Biochemist: The target is a DUF551 domain-containing protein from Acetobacter: MTDPRIEAAVEAAWSNTFQFKEGISFPQYQNKSPEASAEFHKAITLALAAADAAAWRPIETAPRNRTDILAKTRADIFPDAHNRSGWNDRYVVIRHEGIVNDGFDMGWSVAAPVGYGGMPDEWFVGWQPLPAPPTGGGNG

The starting nanobody, numbered sequentially, is: EVQLVESGGGLVQAGGSLRLSCAASGSISNARYVGWYRQAPGKQRVVVASINWFDITRYSNSVKGRFTISRDNAKNTVYLQMNSLKPEDTAVYYCWLLNNDRDEYWGQGTQVTVSS

Modelled complex:
């Protein structure tokens, strides 16, 4: 099954670069020129892989203004036998509670109505912005 | 609801030490933060120190190296050891708790006065 992110990116890139010059959609181009369209599809696939590989940013660059972010916890926060080892090596959605007074760092919390907080930067190996919400729910 | 009761304040000469205690009426072990704020005469209440649910401590720049926060979860008590006290440390010290629901609880305060 083809990755729908790749198919969407191919369609967008084609529409904004070659569709007005070629006068056809990308599926029509695939039928007309299968080898050239495969090269275009491959180029987009590699560009997305490169973008995904570059997506993770150092935690110290993350917003400190209660913006929700995706973060990855490091693999060794707690020893494996520890009852809290489930925090190790986990994708979490978090927000920073802010820097107050004379530089007092309030730390990170789970981005939910309830949950643990006060987590330090050292727990996280990287962050990235959250993806756009699902398009099917855009009428909400 | 959590009730917080401070003790251990008083008058002390500069360079001296005090130990504040804050007894909580409920468990503090999972609180997001437990800590201390202070309010000097004519100034806003500011954070001094905190300790979180996995024992990470944080200090304001003005007290780093002089104050130490700790807690005893079995006694539901948090402590502030204040060493090398200065006249500018004179304030009402408030125990503060932020729970996992983001509710804040405050003690009534204990006066600390540091004479020169």
């Amino acid at each position: 099954m083809t990755d729908p992110r790749i198919e969407a990116a191919v369609e967008a890139a084609w529409s904004n670069t070659f569709q007005f010059k070629e006068g056809i959609s990308f599926p029509q181009y695939q039928n007309k020129s299968p080898e050239a369209s495969a090269e275009f599809h491959k180029a987009i696939t590699l560009a997305l892989a490169a973008a995904d590989a570059a997506a993770w940013r150092p935690i110290e660059t993350a917003p400190r203004n209660r913006t929700d972010i995706l973060a990855k916890t490091r693999a060794d926060i707690f020893p494996d036998a520890h009852n809290r080892s489930g925090w190790n090596d986990r994708y979490v959605v978090i927000r920073h509670e802010g820097i107050v007074n004379d530089g007092f760092d309030m730390g990170w919390s789970v981005a939910a109505p309830v949950g643990y907080g006060g987590m330090p930067d050292e727990w996280f190996v990287g962050w990235q912005p959250l993806p756009a919400p699902p398009t099917g729910g855009g009428n909400g | 609801e959590v009730q917080l009761v401070e003790s251990g304040g008083g008058l002390v000469q500069a360079g001296g030490s005090l130990r504040l205690s804050c007894a909580a009426s409920g468990s503090i072990s999972n609180a997001r933060y437990v800590g201390w704020y202070r309010q000097a005469p004519g100034k806003q209440r500011v954070v001094v120190a905190s300790i979180n649910w996995f024992d990470i401590t944080r200090y304001s720049n003005s007290v780093k190296g002089r104050f130490t926060i700790s807690r005893d979860n079995a006694k539901n008590t948090v402590y502030l050891q204040m060493n090398s006290l200065k006249p500018e440390d004179t304030a009402v010290y408030y125990c503060w708790l932020l729970n996992n629901d983001r509710d804040e609880y405050w003690g009534q305060g204990t006066q600390v006065t540091v004479s020169s």

Structural biologist: Every structure and binding outcome here is a computed prediction, not a measurement.

Biochemist: How does the first step, Y59F, affect recognition of the target?

Structural biologist: Y59, in the binder's CDR2, only grazes target F104. Predicted recognition is essentially the same, so the starting design remains the current lead. Phenylalanine grazes F104 too, suggesting the hydroxyl contributes little.

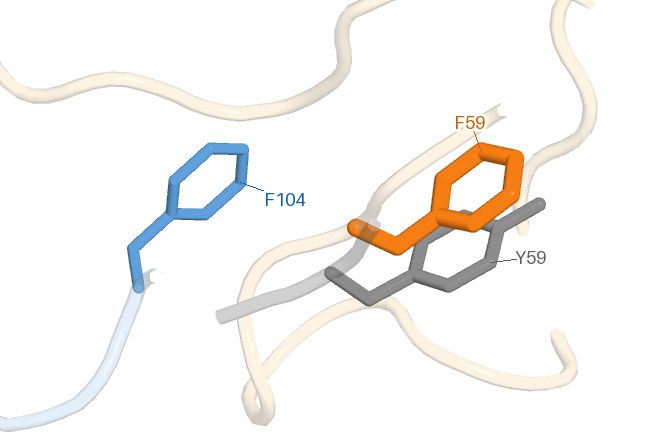
Y59F beside target F104, with the old side chain gray, the new one orange and target residues blue. Dashes in these pictures mark polar contacts in a single prediction; some don't hold up in repeat predictions, and the text doesn't count them.

Biochemist: Where does R32D+Y33R land relative to the current lead?

Structural biologist: In CDR1, R32 forms a salt bridge with target E97, hydrogen-bonds to the G115 backbone and touches G117. Y33 hydrogen-bonds to the target's M106 backbone and rests against M106 and G118. The variant is predicted to land above, becoming the current lead. R33 takes over the salt bridge and keeps the M106 bond, while D32 bonds to the G117 backbone. Position 33 may present the charge better, though neither mutation is isolated.

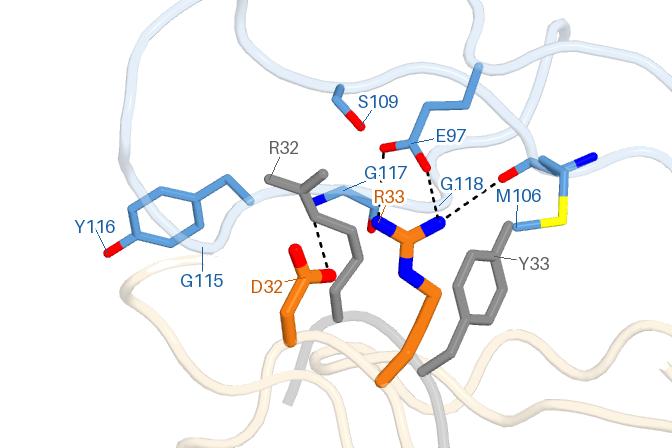
R32D+Y33R with target E97, M106 and G115 through G118.

Biochemist: How does D32L+R58T look for binding?

Structural biologist: D32 touches target G115 and bonds to G117. R58, in CDR2, lies against target F104, pairs with D105 and hydrogen-bonds to the D105, G118 and M119 backbones. Predicted binding deteriorates. Both replacements still touch the target, but those polar contacts disappear, as does binder R33's salt bridge. Either mutation could be responsible.

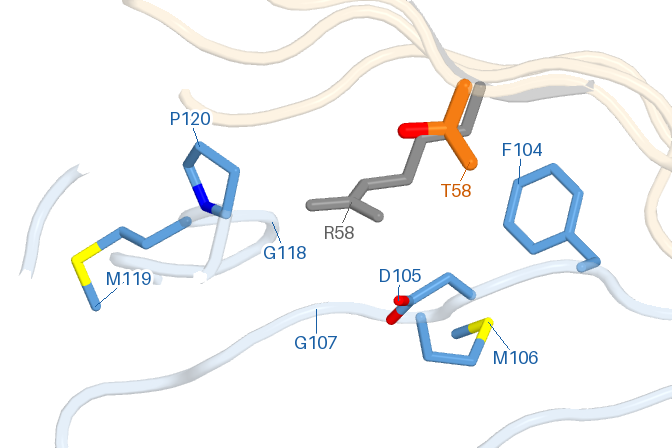
R58T with target F104, D105, G118 and M119.

Biochemist: What does I28V do to recognition?

Structural biologist: I28, in CDR1, has no lasting target contact. Modelled recognition is about the same, so the current lead stands. Valine also stays clear, which probably explains the tolerance.

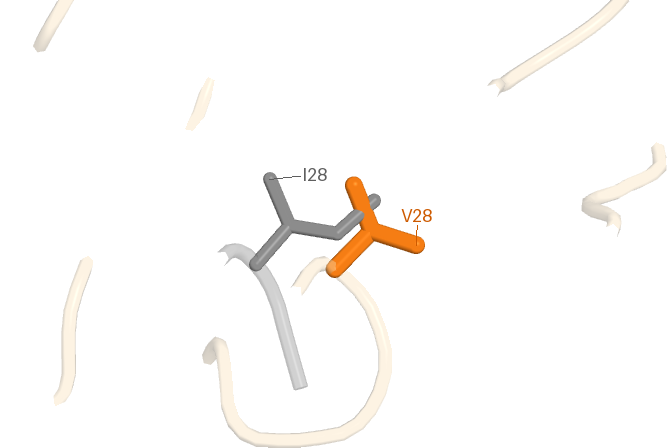
I28V, with no target residue close enough to draw.

Biochemist: Where does R33K+R58D land?

Structural biologist: These arginines form salt bridges with target E97 and D105, respectively, plus backbone hydrogen bonds. The prediction falls below the current lead. K33 keeps only the M106 bond, and D58 only the F104 contact. Both bridges vanish, and aspartate may also repel target D105.

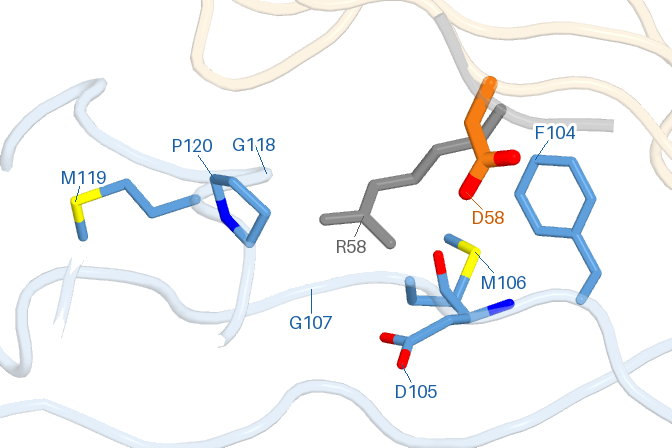
R58D with target F104, D105 and M106.

Biochemist: And how does R33K look alone?

Structural biologist: Besides its E97 and M106 contacts, R33 lies against target G117 and G118. Binding is predicted to weaken. Lysine again keeps only the M106 bond. Charge alone seems insufficient, perhaps because arginine's longer reach and flat guanidinium group engage several partners at once.

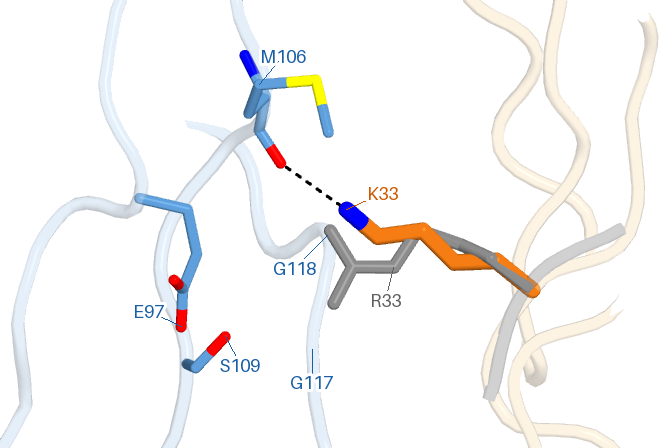
R33K with target E97, M106, G117 and G118.

Biochemist: Can you explain the effect of N52Y+F54W?

Structural biologist: In CDR2, N52 hydrogen-bonds to the target's G117 and G118 backbones, and F54 touches target F78 and W123. Predicted recognition is essentially unchanged, so neither mutation is kept. W54 spreads onto target R84, M119 and P120, but Y52 loses the hydrogen bonds and binder R58 loses its salt bridge. Gains and losses may cancel.

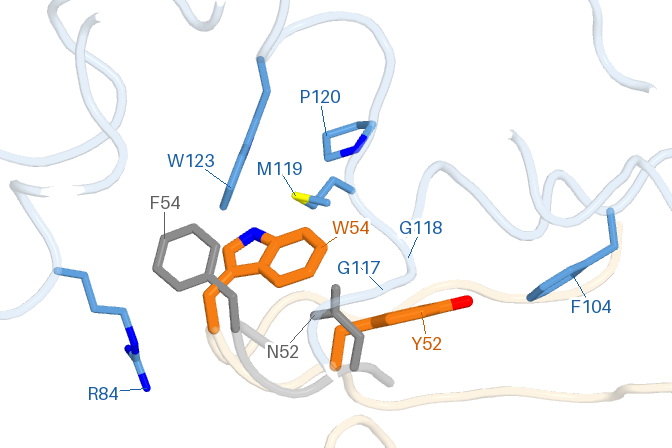
N52Y+F54W with target R84, G118, M119, P120 and W123.

Biochemist: Where does R33N fall?

Structural biologist: R33 links target E97 to the M106 backbone. The variant is predicted to fall far below the current lead. No reliable bound arrangement emerges, so I cannot describe new contacts. Short, neutral asparagine presumably cannot span those partners.

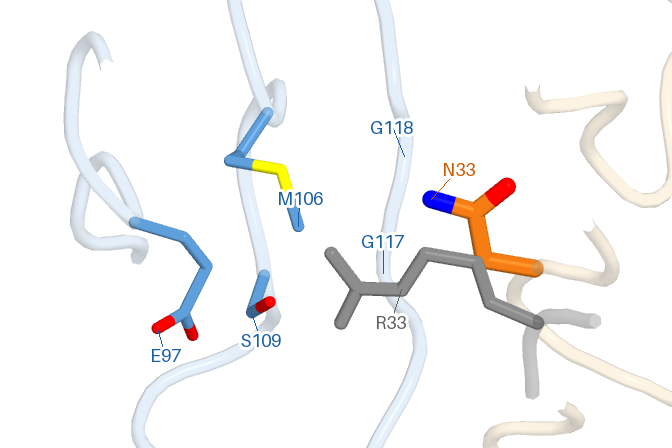
R33N with target E97, M106 and S109.

Biochemist: How does D32N look?

Structural biologist: D32 sits against target G115 and bonds to the G117 backbone. Expected binding is about level, and aspartate stays. N32 still touches G115 but bonds to target S109 instead, suggesting the negative charge is dispensable.

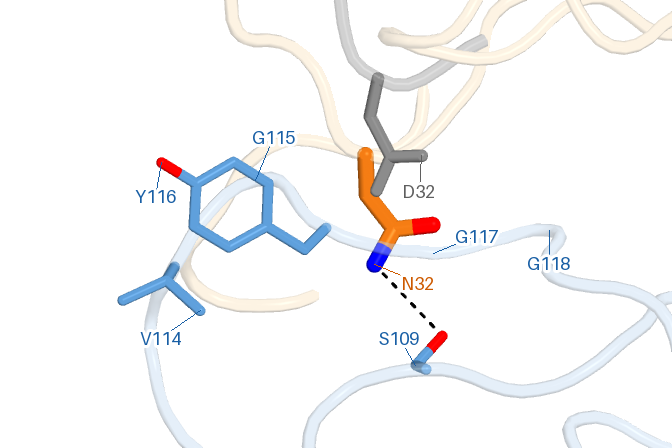
D32N with target S109, G115 and G117.

Biochemist: How does R58F affect recognition?

Structural biologist: R58 combines packing on target F104 with the D105 salt bridge and backbone hydrogen bonds. Predicted recognition suffers severely. Phenylalanine touches F104 and D105, but its ring supplies neither charge nor hydrogen-bond donors. Packing apparently cannot replace that polar network.

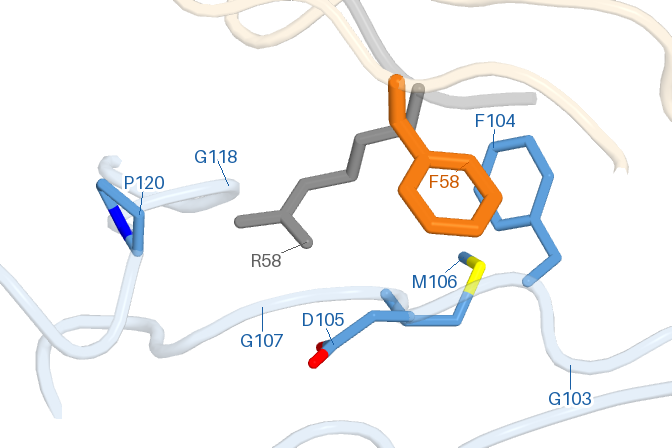
R58F with target F104, D105 and G118.

Biochemist: Where does N100L land?

Structural biologist: N100, in CDR3, touches target G115 and shares a backbone-to-backbone hydrogen bond with it. The prediction comes out above, making this the current lead. Leucine preserves that bond, which needs no particular side chain, and settles against target Y116. Hydrophobic contact with the ring plausibly helps, even though binder R102 loses a salt bridge to target E97.

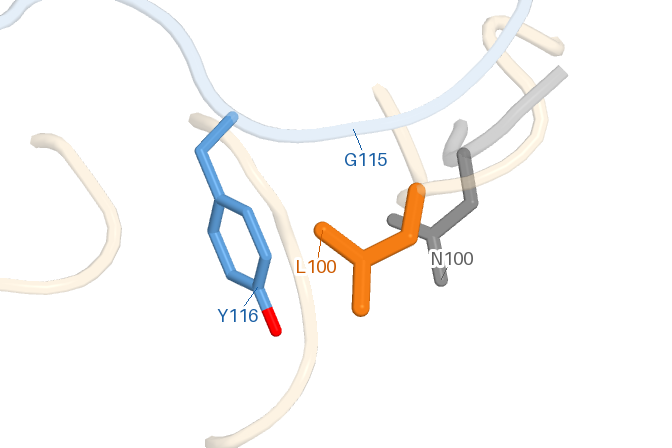
N100L with target G115 and Y116.

Biochemist: How does N52T look for binding?

Structural biologist: N52 touches target G118 and bonds to the G117 and G118 backbones. Predicted binding hardly moves, so asparagine stays. Threonine keeps the G118 contact without those bonds, while binder F54 gains contact with target G118 through P120, possibly compensating.

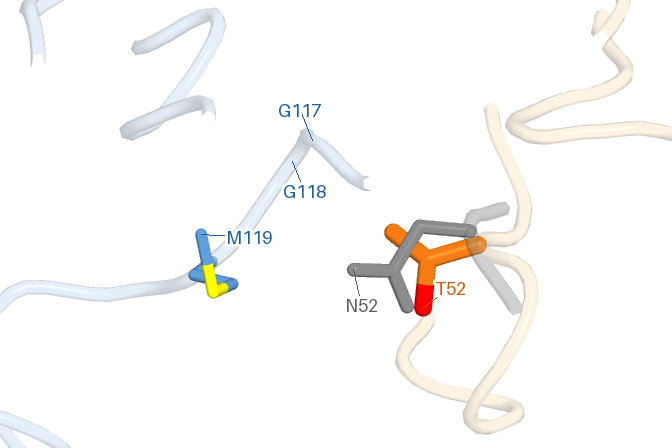
N52T with target G117, G118 and M119.

Biochemist: What is the effect of R102E?

Structural biologist: Binder R102, in CDR3, sits near the like-charged target R95, bonds to the V110 and A112 backbones and touches P113. Modelled recognition suffers. Glutamate merely brushes target A112 through G115, and binder L100 loses its Y116 contact. Its carboxylate cannot donate hydrogen bonds, and these losses seem to outweigh any relief from repulsion.

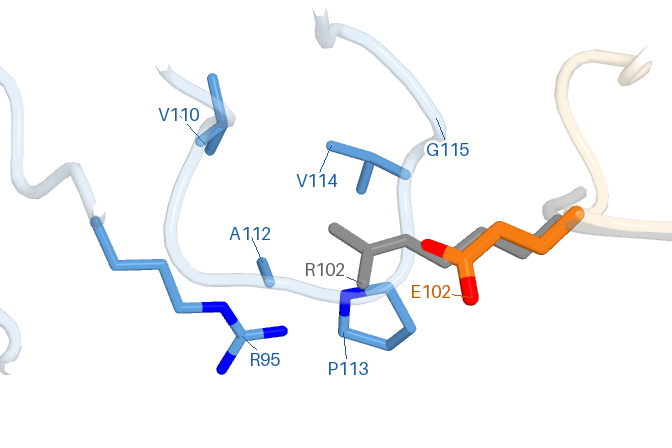
R102E with target R95, V110, A112 and P113.

Biochemist: Where does F54L land?

Structural biologist: F54 rests on target F78 and W123. The variant is predicted to be on par and is not kept. Leucine touches W123 and R84, so a hydrophobic side chain may suffice without a ring.

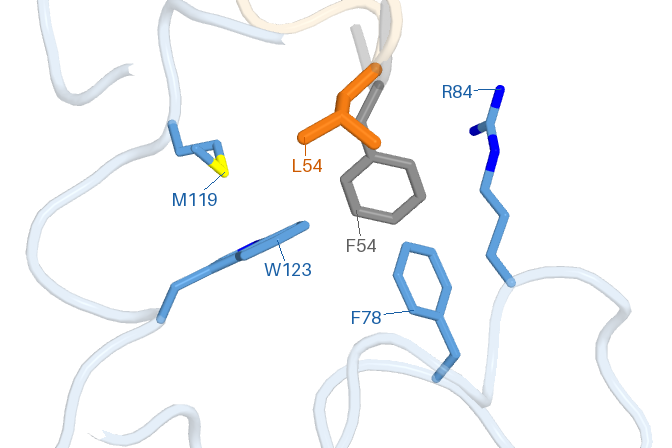
F54L with target F78, R84 and W123.

Biochemist: How does W53V look?

Structural biologist: W53, in CDR2, touches target F78, R84, W87, Y116, M119 and W123, with hydrogen bonds to R84 and the G117 backbone. Predicted binding improves, giving a new current lead. Valine touches only Y116, but binder F54 gains R84, W87 and Y116. Removing bulk may let its neighbor fit this largely aromatic patch better.

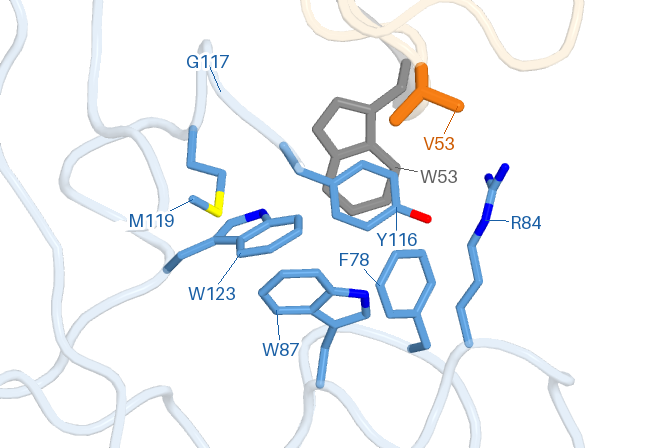
W53V with target F78, R84, W87, Y116 and W123.

Biochemist: What does D32E+R58L do to recognition?

Structural biologist: D32 now touches target Y116 and bonds to G117, while R58 holds its network around target D105. Predicted recognition declines. E32 preserves aspartate's contacts, but L58 keeps only F104, and binder R33 loses its salt bridge. The R58F result makes losing R58 a likely cause, though E32 may contribute.

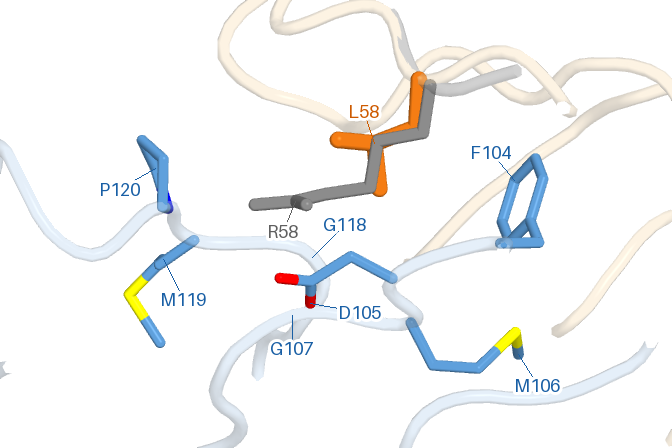
R58L with target F104, D105, M106 and M119.

Biochemist: Which design is best overall?

Structural biologist: The one carrying R32D+Y33R+W53V+N100L. It is predicted to bind far better than the start, with moderate confidence in the modelled interface.

Its sequence is: EVQLVESGGGLVQAGGSLRLSCAASGSISNADRVGWYRQAPGKQRVVVASINVFDITRYSNSVKGRFTISRDNAKNTVYLQMNSLKPEDTAVYYCWLLNLDRDEYWGQGTQVTVSS

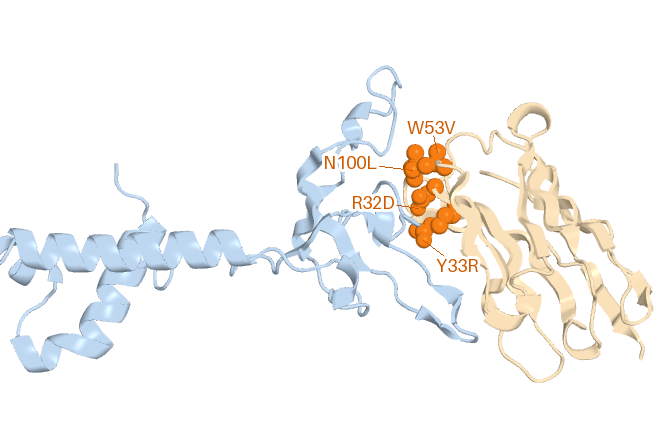
The final complex, with the target pale blue, the binder pale orange and side chains differing from the start as orange spheres.

Biochemist: What does this target want from a binder?

Structural biologist: The predictions favor arginines at binder positions 33 and 58, pairing with target E97 and D105 and reaching the glycine-rich loop around G117 and G118. They also favor hydrophobic contact with target Y116 from leucine at 100 and a compact valine at 53, beside a hydrophobic residue at 54 facing W123. Binder positions 32 and 52 tolerate the small polar alternatives tried, while framework residues 60 to 62 hold target D102 in the model, though they are never varied.

The predictions argue against replacing either of those arginines, even with lysine at 33, and against glutamate at binder position 102. Nor do they reward bulk for its own sake: at 53, the smaller side chain fares better despite touching less of the target.